A binder at this site has two kinds of chemistry to satisfy: a helical face where exposed isoleucines lie beside polar and charged side chains, and a neighbouring strand edge whose backbone offers hydrogen bonds. The target is an archaeal ChsH2 rubredoxin-like zinc ribbon domain-containing protein, and the binder is a nanobody. All structures and outcomes here are computed predictions, plausible but untested by experiment.

Target sequence: MSIESFYEYPAGIALSIFLQGLREGKLIASRCGKCNTSHIPPRSYCAKCLNPINDFHEITGLGFVETFTCSHISLDGSQAQPVTWVYVRFEGVEGGLLHRLDPSVAPEKALKVRPVYHGERIGSILDIKWFTKAE

Starting nanobody: QWQLVESGGGLVQAGGSLRLSCTASGFTSSIFGTGWYRQTAGNEREWVAFIFSGGSTVYADSVKGRFTISRDNAKNTVYLQMNSLKPEDTAVYYCAAMELGRRRSHYYWGQGTPVTVSS

A model of the two together, with the target as the first chain:
């Protein structure tokens, strides 16, 4: 199962906003206007309030590693090295992002991280190359 | 000082077509995208279509295949081509520009242009 499969779901305005954010090198979360809960990836409806969500914001702070695992994955059949996967959360934001960690960085819980983007971006979670250690 | 002006609404028979226009002026900050929303009496505004600054488009399921959103950057105008219109498409159509902020998004709304589709 590829990382794209984790992020594959029907297109809607919230998902489209998230993907457009990735094209621009930005992480975008939704904010429920009723309970003020932010979530990434952004949602069209608040699960708590059942309220439609029309408010969005850029995440500008660092992420942190909540958990990690090491596995082999086959993206196109060419992957030869194990890959460290991290679940990255952001302060004050529900949810998180699953992505690979920079192979030069040792994983640990609470590690502060930032995304590294490819220069050419198409509006996909793969526009992020990996998360790396923030300095 | 900013302005969004919709035009192109009117009365049309079912199966017909209309093209809505939204001309923007006076915006000093970058706009993340521009879209069309519609509203019937007693209901909340419903998203219809959106075009992002990068040119990609997204549509509500109820209009896919019938409506096309496009942009002419030279005229600072966003269009909604509405084909195969149905009576349930009857609404006031609003143009909205979305500015994405670090703390929240901001929507700038036009005054609306009414569309009536008769059977």
């Amino acid at each position: 199962m590829s990382i794209e499969s984790f992020y594959e779901y029907p297109a809607g305005i919230a998902l489209s906003i998230f993907l457009q954010g990735l094209r621009e090198g930005k992480l975008i979360a939704s904010r429920c206007g009723k309970c003020n809960t932010s979530h990434i990836p952004p949602r069209s409806y608040c699960a708590k309030c059942l309220n439609p969500i029309n408010d969005f914001h850029e995440i500008t702070g660092l992420g942190f590693v909540e958990t990690f695992t090491c596995s082999h994955i086959s993206l196109d059949g060419s992957q030869a090295q194990p890959v460290t996967w991290v679940y990255v959360r952001f302060e004050g934001v529900e949810g998180g992002l699953l992505h690979r960690l920079d192979p030069s960085v040792a994983p640990e819980k609470a590690l502060k991280v930032r995304p590294v983007y490819h220069g050419e971006r198409i509006g996909s979670i793969l526009d992020i190359k990996w998360f790396t250690k923030a300095e | 000082q900013w302005q969004l002006v919709e035009s192109g609404g009117g009365l049309v028979q079912a199966g017909g077509s209309l093209r809505l226009s939204c001309t923007a002026s006076g915006f000093t900050s970058s706009i993340f995208g521009t879209g069309w929303y519609r509203q019937t009496a007693g209901n909340e505004r419903e998203w219809v279509a959106f075009i992002f600054s990068g040119g990609s488009t997204v549509y509500a399921d109820s209009v896919k295949g019938r409506f096309t959103i496009s942009r002419d950057n030279a005229k600072n105008t966003v269009y909604l081509q509405m084909n195969s219109l149905k009576p349930e498409d009857t609404a006031v159509y609003y143009c909205a520009a979305m500015e994405l902020g670090r703390r929240r998004s901001h929507y700038y709304w036009g005054q609306g242009t009414p569309v009536t589709v008769s059977s």

Numbering runs sequentially along each chain rather than by an antibody scheme, and residues belong to the binder unless assigned to the target. At the start, Phe32 in CDR1, framework Trp47 and several CDR2 residues cover the helical face, while CDR3 runs along target residues Asn54 to Thr60. Each mutant is made from, and compared with, the incumbent, the best design so far.

## Mutant 1

V58Y+S105R is predicted to diminish binding greatly. In the incumbent, Val58 in CDR2 rests against target Ser16, and Ser105 in CDR3 uses its hydroxyl and backbone to hydrogen-bond with target Asn54, Asp55 and Phe56. The mutant cannot be placed reliably, so its contacts are unknown. Arginine probably cannot reproduce serine's short-range bonds, although the bulk of Tyr58 may also matter.

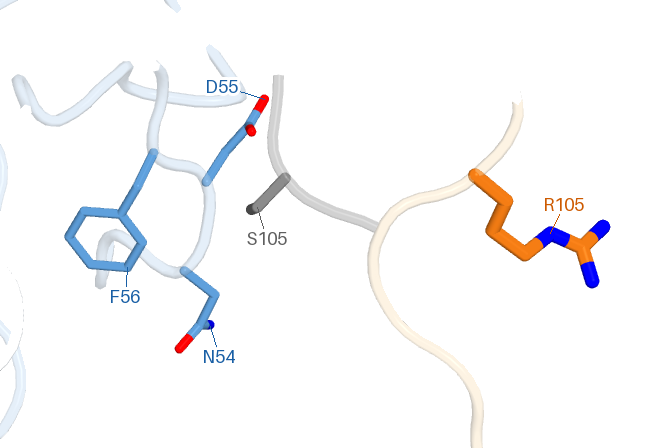
S105R laid onto the earlier pose near target Asn54, Asp55 and Phe56, with the old side chain gray, the new one orange and target residues blue. Dashes in these pictures mark polar contacts in a single prediction; a bond that most other predictions lack is treated as absent in the text.

## Mutant 2

With F50I+F52V, the modelled interaction gets much weaker. In CDR2, Ile50 still meets target Ile13, as Phe50 does. However, Phe52 spans target Ser16, Ile17 and Gln20, and Val52 reaches only the last of these. Ser53 and the Gly54 backbone gain hydrogen bonds to target Gln20, which apparently cannot make up for the lost aromatic cover of the helix.

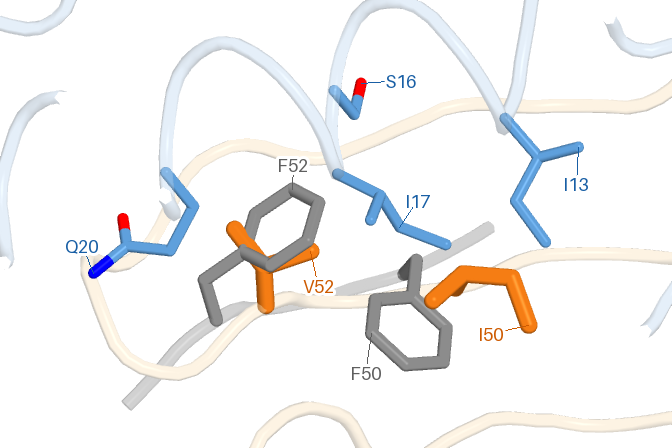
F50I+F52V with target Ile13, Ser16, Ile17 and Gln20.

## Mutant 3

F32Y+R103F leaves computed binding about level, and the starting design remains the incumbent. Tyr32 keeps the ring's contacts with target Ile17 and Gln20, but trades those with target Glu24 and Ile28 for hydrogen bonds to the backbone of target Ile17 and Gly21. Position 103 in CDR3 bonds to target Arg31 through its main chain, which phenylalanine supplies just as arginine does.

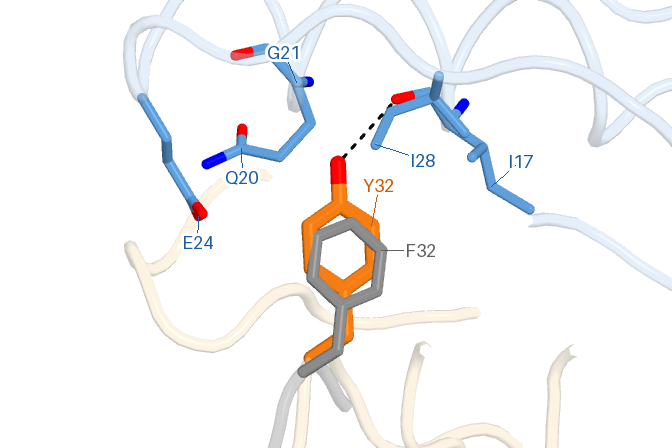
F32Y among target Ile17, Gln20, Gly21, Glu24 and Ile28.

## Mutant 4

G54S+R102S outperforms the incumbent in silico and replaces it. Where Gly54 in CDR2 only grazes target Gln20, Ser54 hydrogen-bonds to it and lies against target Arg23. In CDR3, position 102 exchanges a contact with target Thr60 for a main-chain hydrogen bond to target His57, which Leu100 stops touching. A small hydroxyl plausibly suits the polar end of the helix, but either mutation could supply the gain.

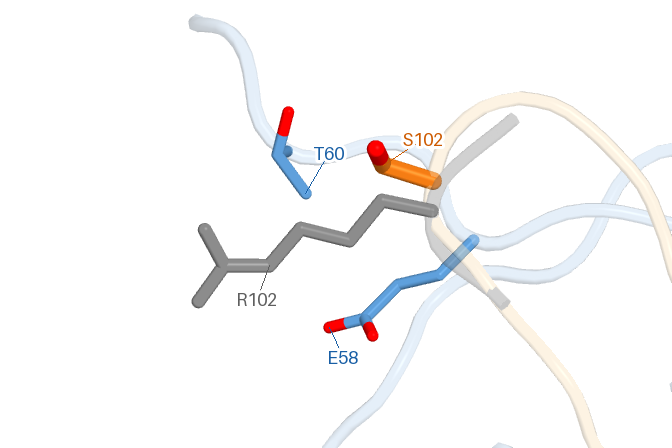
R102S beside target Glu58 and Thr60.

## Mutant 5

Computed binding goes down sharply with G101Q+Y107N. Gly101 in CDR3 pairs backbone to backbone with target Glu58, whereas Gln101 holds no lasting contact. Asn107 preserves the hydrogen bond that Tyr107 makes to the backbone of target Asn54. Elsewhere, Met98 gains contact with target Phe56 and Ser54 loses target Arg23. The broken backbone pairing is a likely cause, perhaps because the loop needs glycine's flexibility.

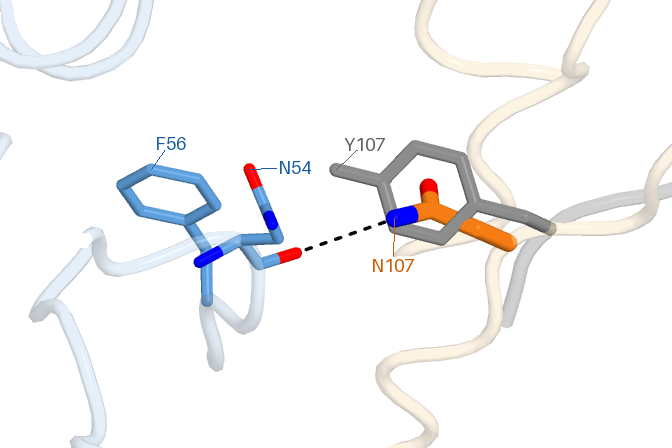
Y107N beside target Asn54 and Phe56.

## Mutant 6

S54R+S102N underperforms in silico. Arg54 stretches across target Gln20, Arg23 and Glu24 but lacks serine's hydrogen bond to the glutamine, which Ser56 now bonds instead. Asn102 loses the main-chain bond to target His57 and only skims the surface. These lost bonds, or a positive charge brought close to target Arg23, may outweigh the wider contact.

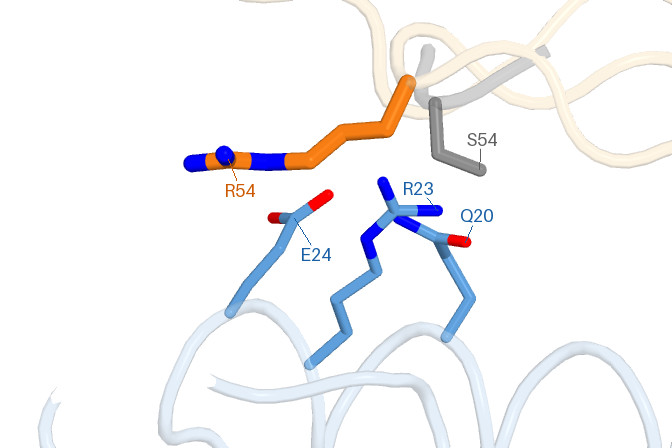
S54R with target Gln20, Arg23 and Glu24.

## Mutant 7

V58L+G101E makes the modelled interaction far weaker. The incumbent's Val58 nestles against target Gly12, Ile13 and Ser16, and Gly101 pairs with the backbone of target Glu58. No dependable arrangement emerges for the mutant. Leucine may crowd the helix, while glutamate may both restrict the loop and repel target Glu58.

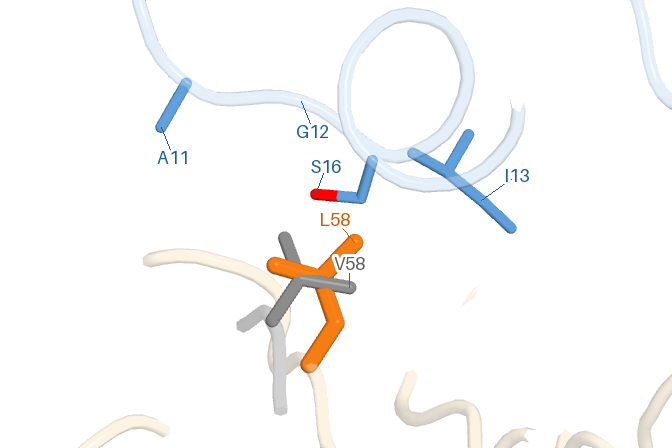
V58L with target Ala11, Gly12, Ile13 and Ser16.

## Mutant 8

For V58W+Y107V, a large drop in binding is predicted. The complex is too uncertain to assign new contacts. Tryptophan is much bulkier than the valine that fits against target Gly12, Ile13 and Ser16, and Val107 has no hydroxyl to bond with the backbone of target Asn54. Either change could be responsible.

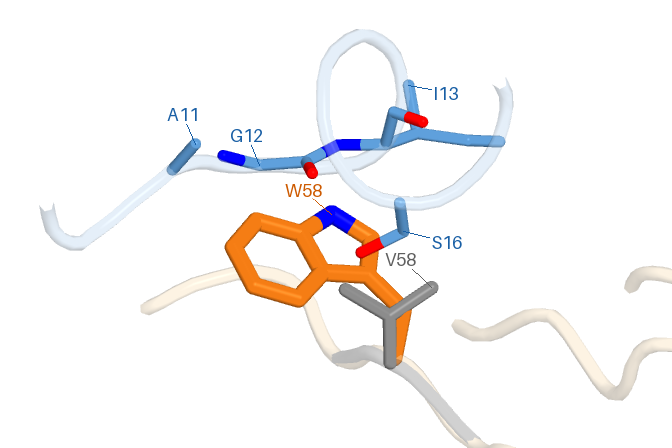
V58W laid onto the earlier pose, with target Ala11, Gly12, Ile13 and Ser16.

## Mutant 9

S53T+V58W underperforms heavily in silico. In CDR2, Thr53 retains serine's hydrogen bond to target Glu24. Trp58 keeps target Ser16 but leaves target Gly12 and Ile13 for target Leu19, while Trp47 picks up the glycine. This suggests that the indole does not fit where valine sits, though a cost from threonine's extra methyl group is not excluded.

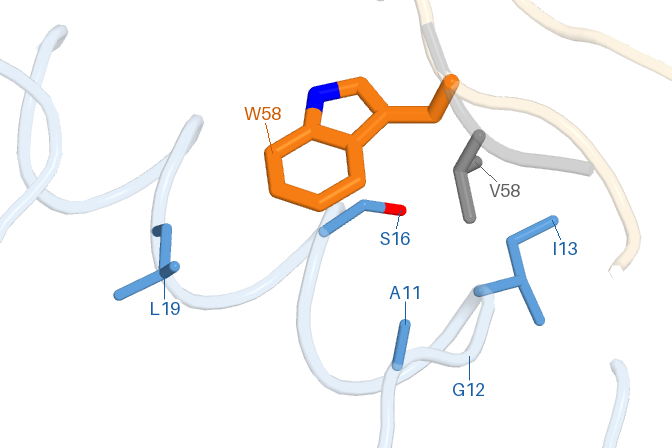
V58W with target Ala11, Gly12, Ile13, Ser16 and Leu19.

## Mutant 10

G101L+Y107I sends computed binding far down. The original residues hydrogen-bond to the backbone of target Glu58 and Asn54, respectively, and the mutant has no trustworthy placement. Isoleucine cannot replace tyrosine's hydroxyl, and leucine may distort the loop, so CDR3 could lose its hold at both ends of the strand.

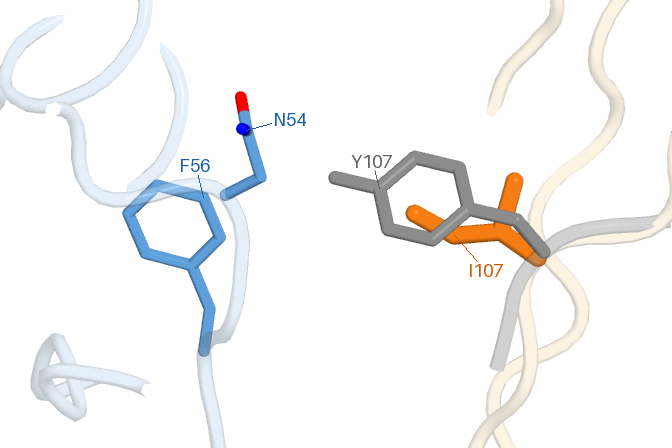
Y107I laid onto the earlier pose, with target Asn54 and Phe56.

## Mutant 11

E99Y+L100I is predicted to boost binding, and both CDR3 mutations are carried forward. Ile100 keeps leucine's contacts with target Ile28 and Phe56 and adds target His57, so its branching may suit this largely nonpolar patch better. Neither Glu99 nor Tyr99 touches the target consistently, and the contacts do not explain any contribution from that position.

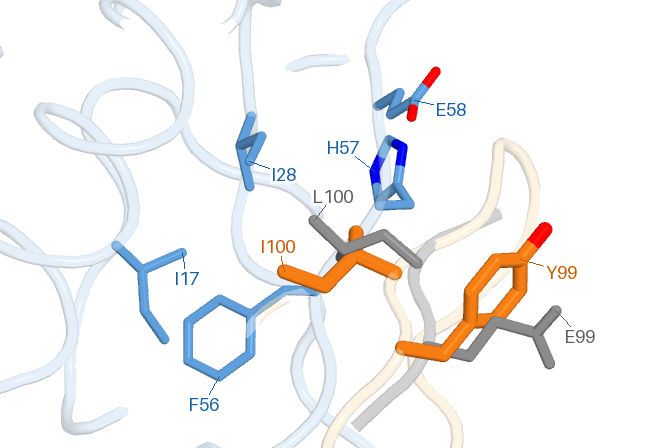
E99Y+L100I with target Ile17, Ile28, Phe56, His57 and Glu58.

## Mutant 12

The modelled interaction gets weaker with F32L+V58N. Phe32 lies against target Ile17, Gln20, Gly21, Glu24 and Ile28, of which Leu32 keeps only the first two. Asn58 hydrogen-bonds to target Ser16 and the backbone of target Gly12 but gives up target Ile13, and Ser53 loses its bond to target Glu24. The new polar contacts seem a poor exchange for nonpolar burial.

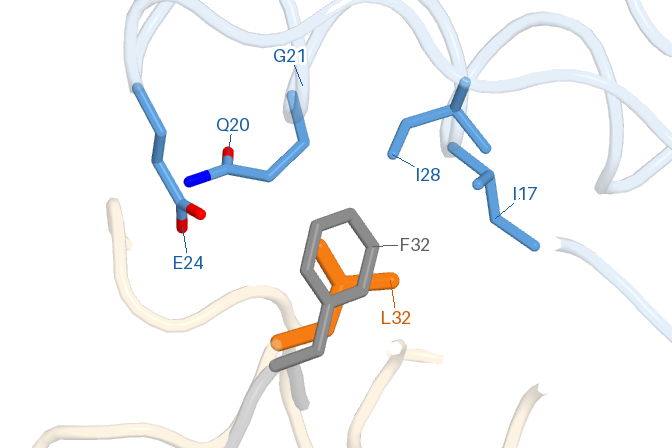
F32L among target Ile17, Gln20, Gly21, Glu24 and Ile28.

## Mutant 13

With G33A+R104G, computed binding goes up, giving a new incumbent. Position 33 in CDR1 has no persistent target contact before or after, and position 104 in CDR3 only brushes target Arg31, Asp55, Phe56 and His57 in either form. Val58 slips off target Gly12, and Tyr107 loses its packing against target Asn54. The contacts do not account for the gain. Removing a positive charge near target Arg31, or altering loop shape, might help.

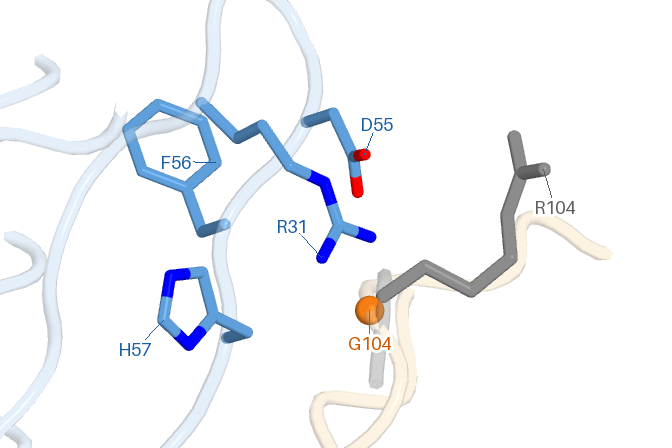
R104G with target Arg31, Asp55, Phe56 and His57.

## Mutant 14

S54G+S102D is predicted to diminish binding. Gly54 forms main-chain hydrogen bonds to target Gln20 and Arg23 in place of serine's bond to the first and packing on the second. Ser102 by now has only glancing contact with target His57, Glu58 and Thr60, as does Asp102. The cost may come from losing the Ser54 side chain or from placing an acid near target Glu58.

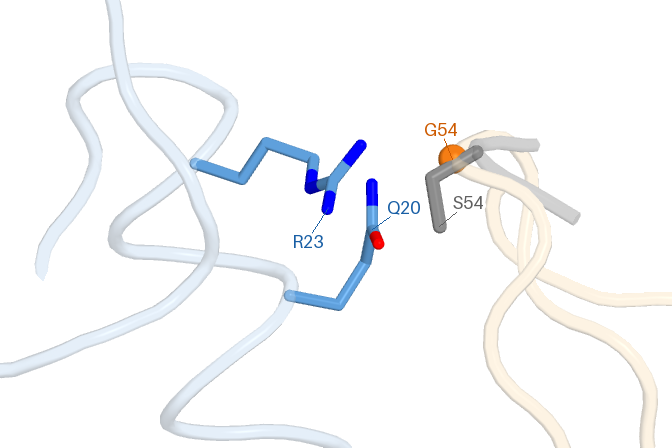
S54G beside target Gln20 and Arg23.

## Mutant 15

S53Q+S105K underperforms by a wide margin in silico. Ser53 hydrogen-bonds to target Gln20 and Glu24, whereas Gln53 scarcely reaches the latter. Lys105 loses serine's whole network with target Asn54, Asp55 and Phe56. The binder shifts, gaining some packing through Trp47, Ile100 and Tyr107 but breaking the hydrogen bonds from Arg103 to target Arg31 and from Tyr107 to target Asn54. Long side chains probably cannot fit where these serines approach so closely.

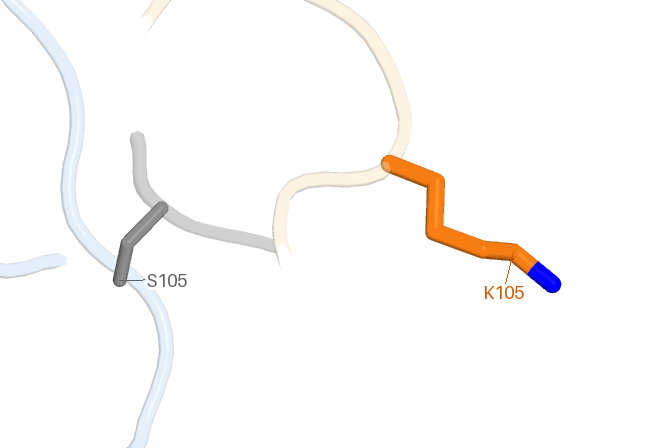
S105K with the old binder laid onto the new pose and no target residue near enough to draw.

## Mutant 16

With S56G+Y107V, the modelled interaction becomes much weaker. Ser56 in CDR2 lightly touches target Arg23, while Tyr107 bonds to the backbone of target Asn54. The mutant's position on the target is unresolved. Loss of the tyrosine is the likelier cause, although glycine could also loosen CDR2.

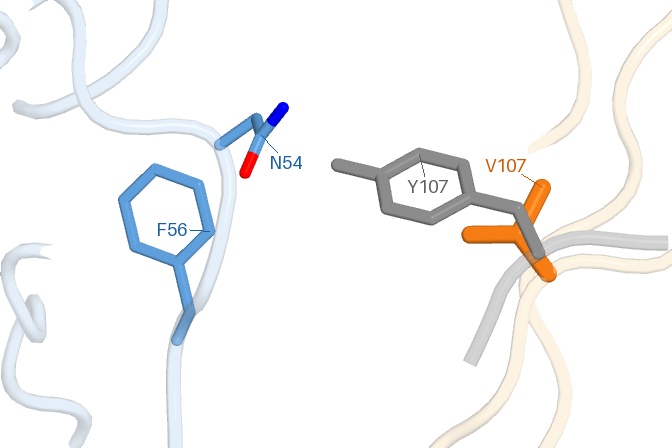
Y107V laid onto the earlier pose, with target Asn54 and Phe56.

## The resulting design

Mutant 13 is the best overall. It carries G33A+G54S+E99Y+L100I+R102S+R104G, far outperforms the starting nanobody in silico, and has a confidently predicted interface.

Final sequence: QWQLVESGGGLVQAGGSLRLSCTASGFTSSIFATGWYRQTAGNEREWVAFIFSSGSTVYADSVKGRFTISRDNAKNTVYLQMNSLKPEDTAVYYCAAMYIGSRGSHYYWGQGTPVTVSS

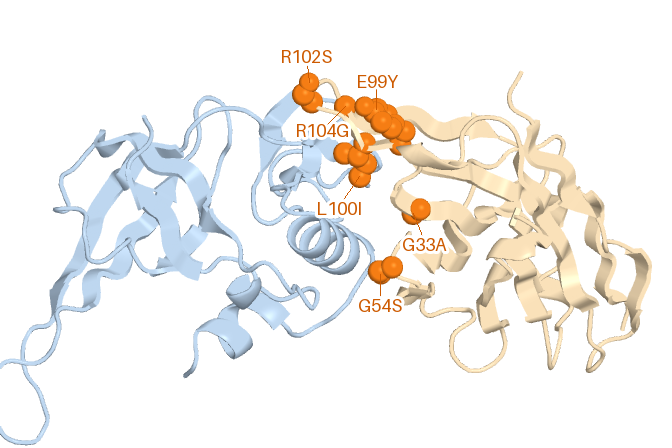
The final complex, with the target pale blue, the binder pale orange and side chains that differ from the start as orange spheres.

## What the target favors

Because the mutations come in pairs, preferences at single positions are inferences. On the helix, the predictions favor aromatic rings at binder positions 32, 50 and 52, supported by Trp47 and a compact Val58, to cover target Ile13 and Ile17 and their neighbours. Small hydroxyl-bearing residues at 53 and 54 suit target Gln20, Arg23 and Glu24.

Along the strand, they favor Ile100 against target Ile28, Phe56 and His57, with Gly101, Ser105 and Tyr107 hydrogen-bonding to the target backbone. Position 103 contributes through its main chain, and small, uncharged residues suit 102 and 104. The changes to avoid are those that accompany weaker predicted binding: trading the helix-facing aromatics for aliphatic residues, making Val58 larger or polar, adding a side chain at 101, replacing Tyr107, and putting long side chains in place of the serines at 53, 54 and 105.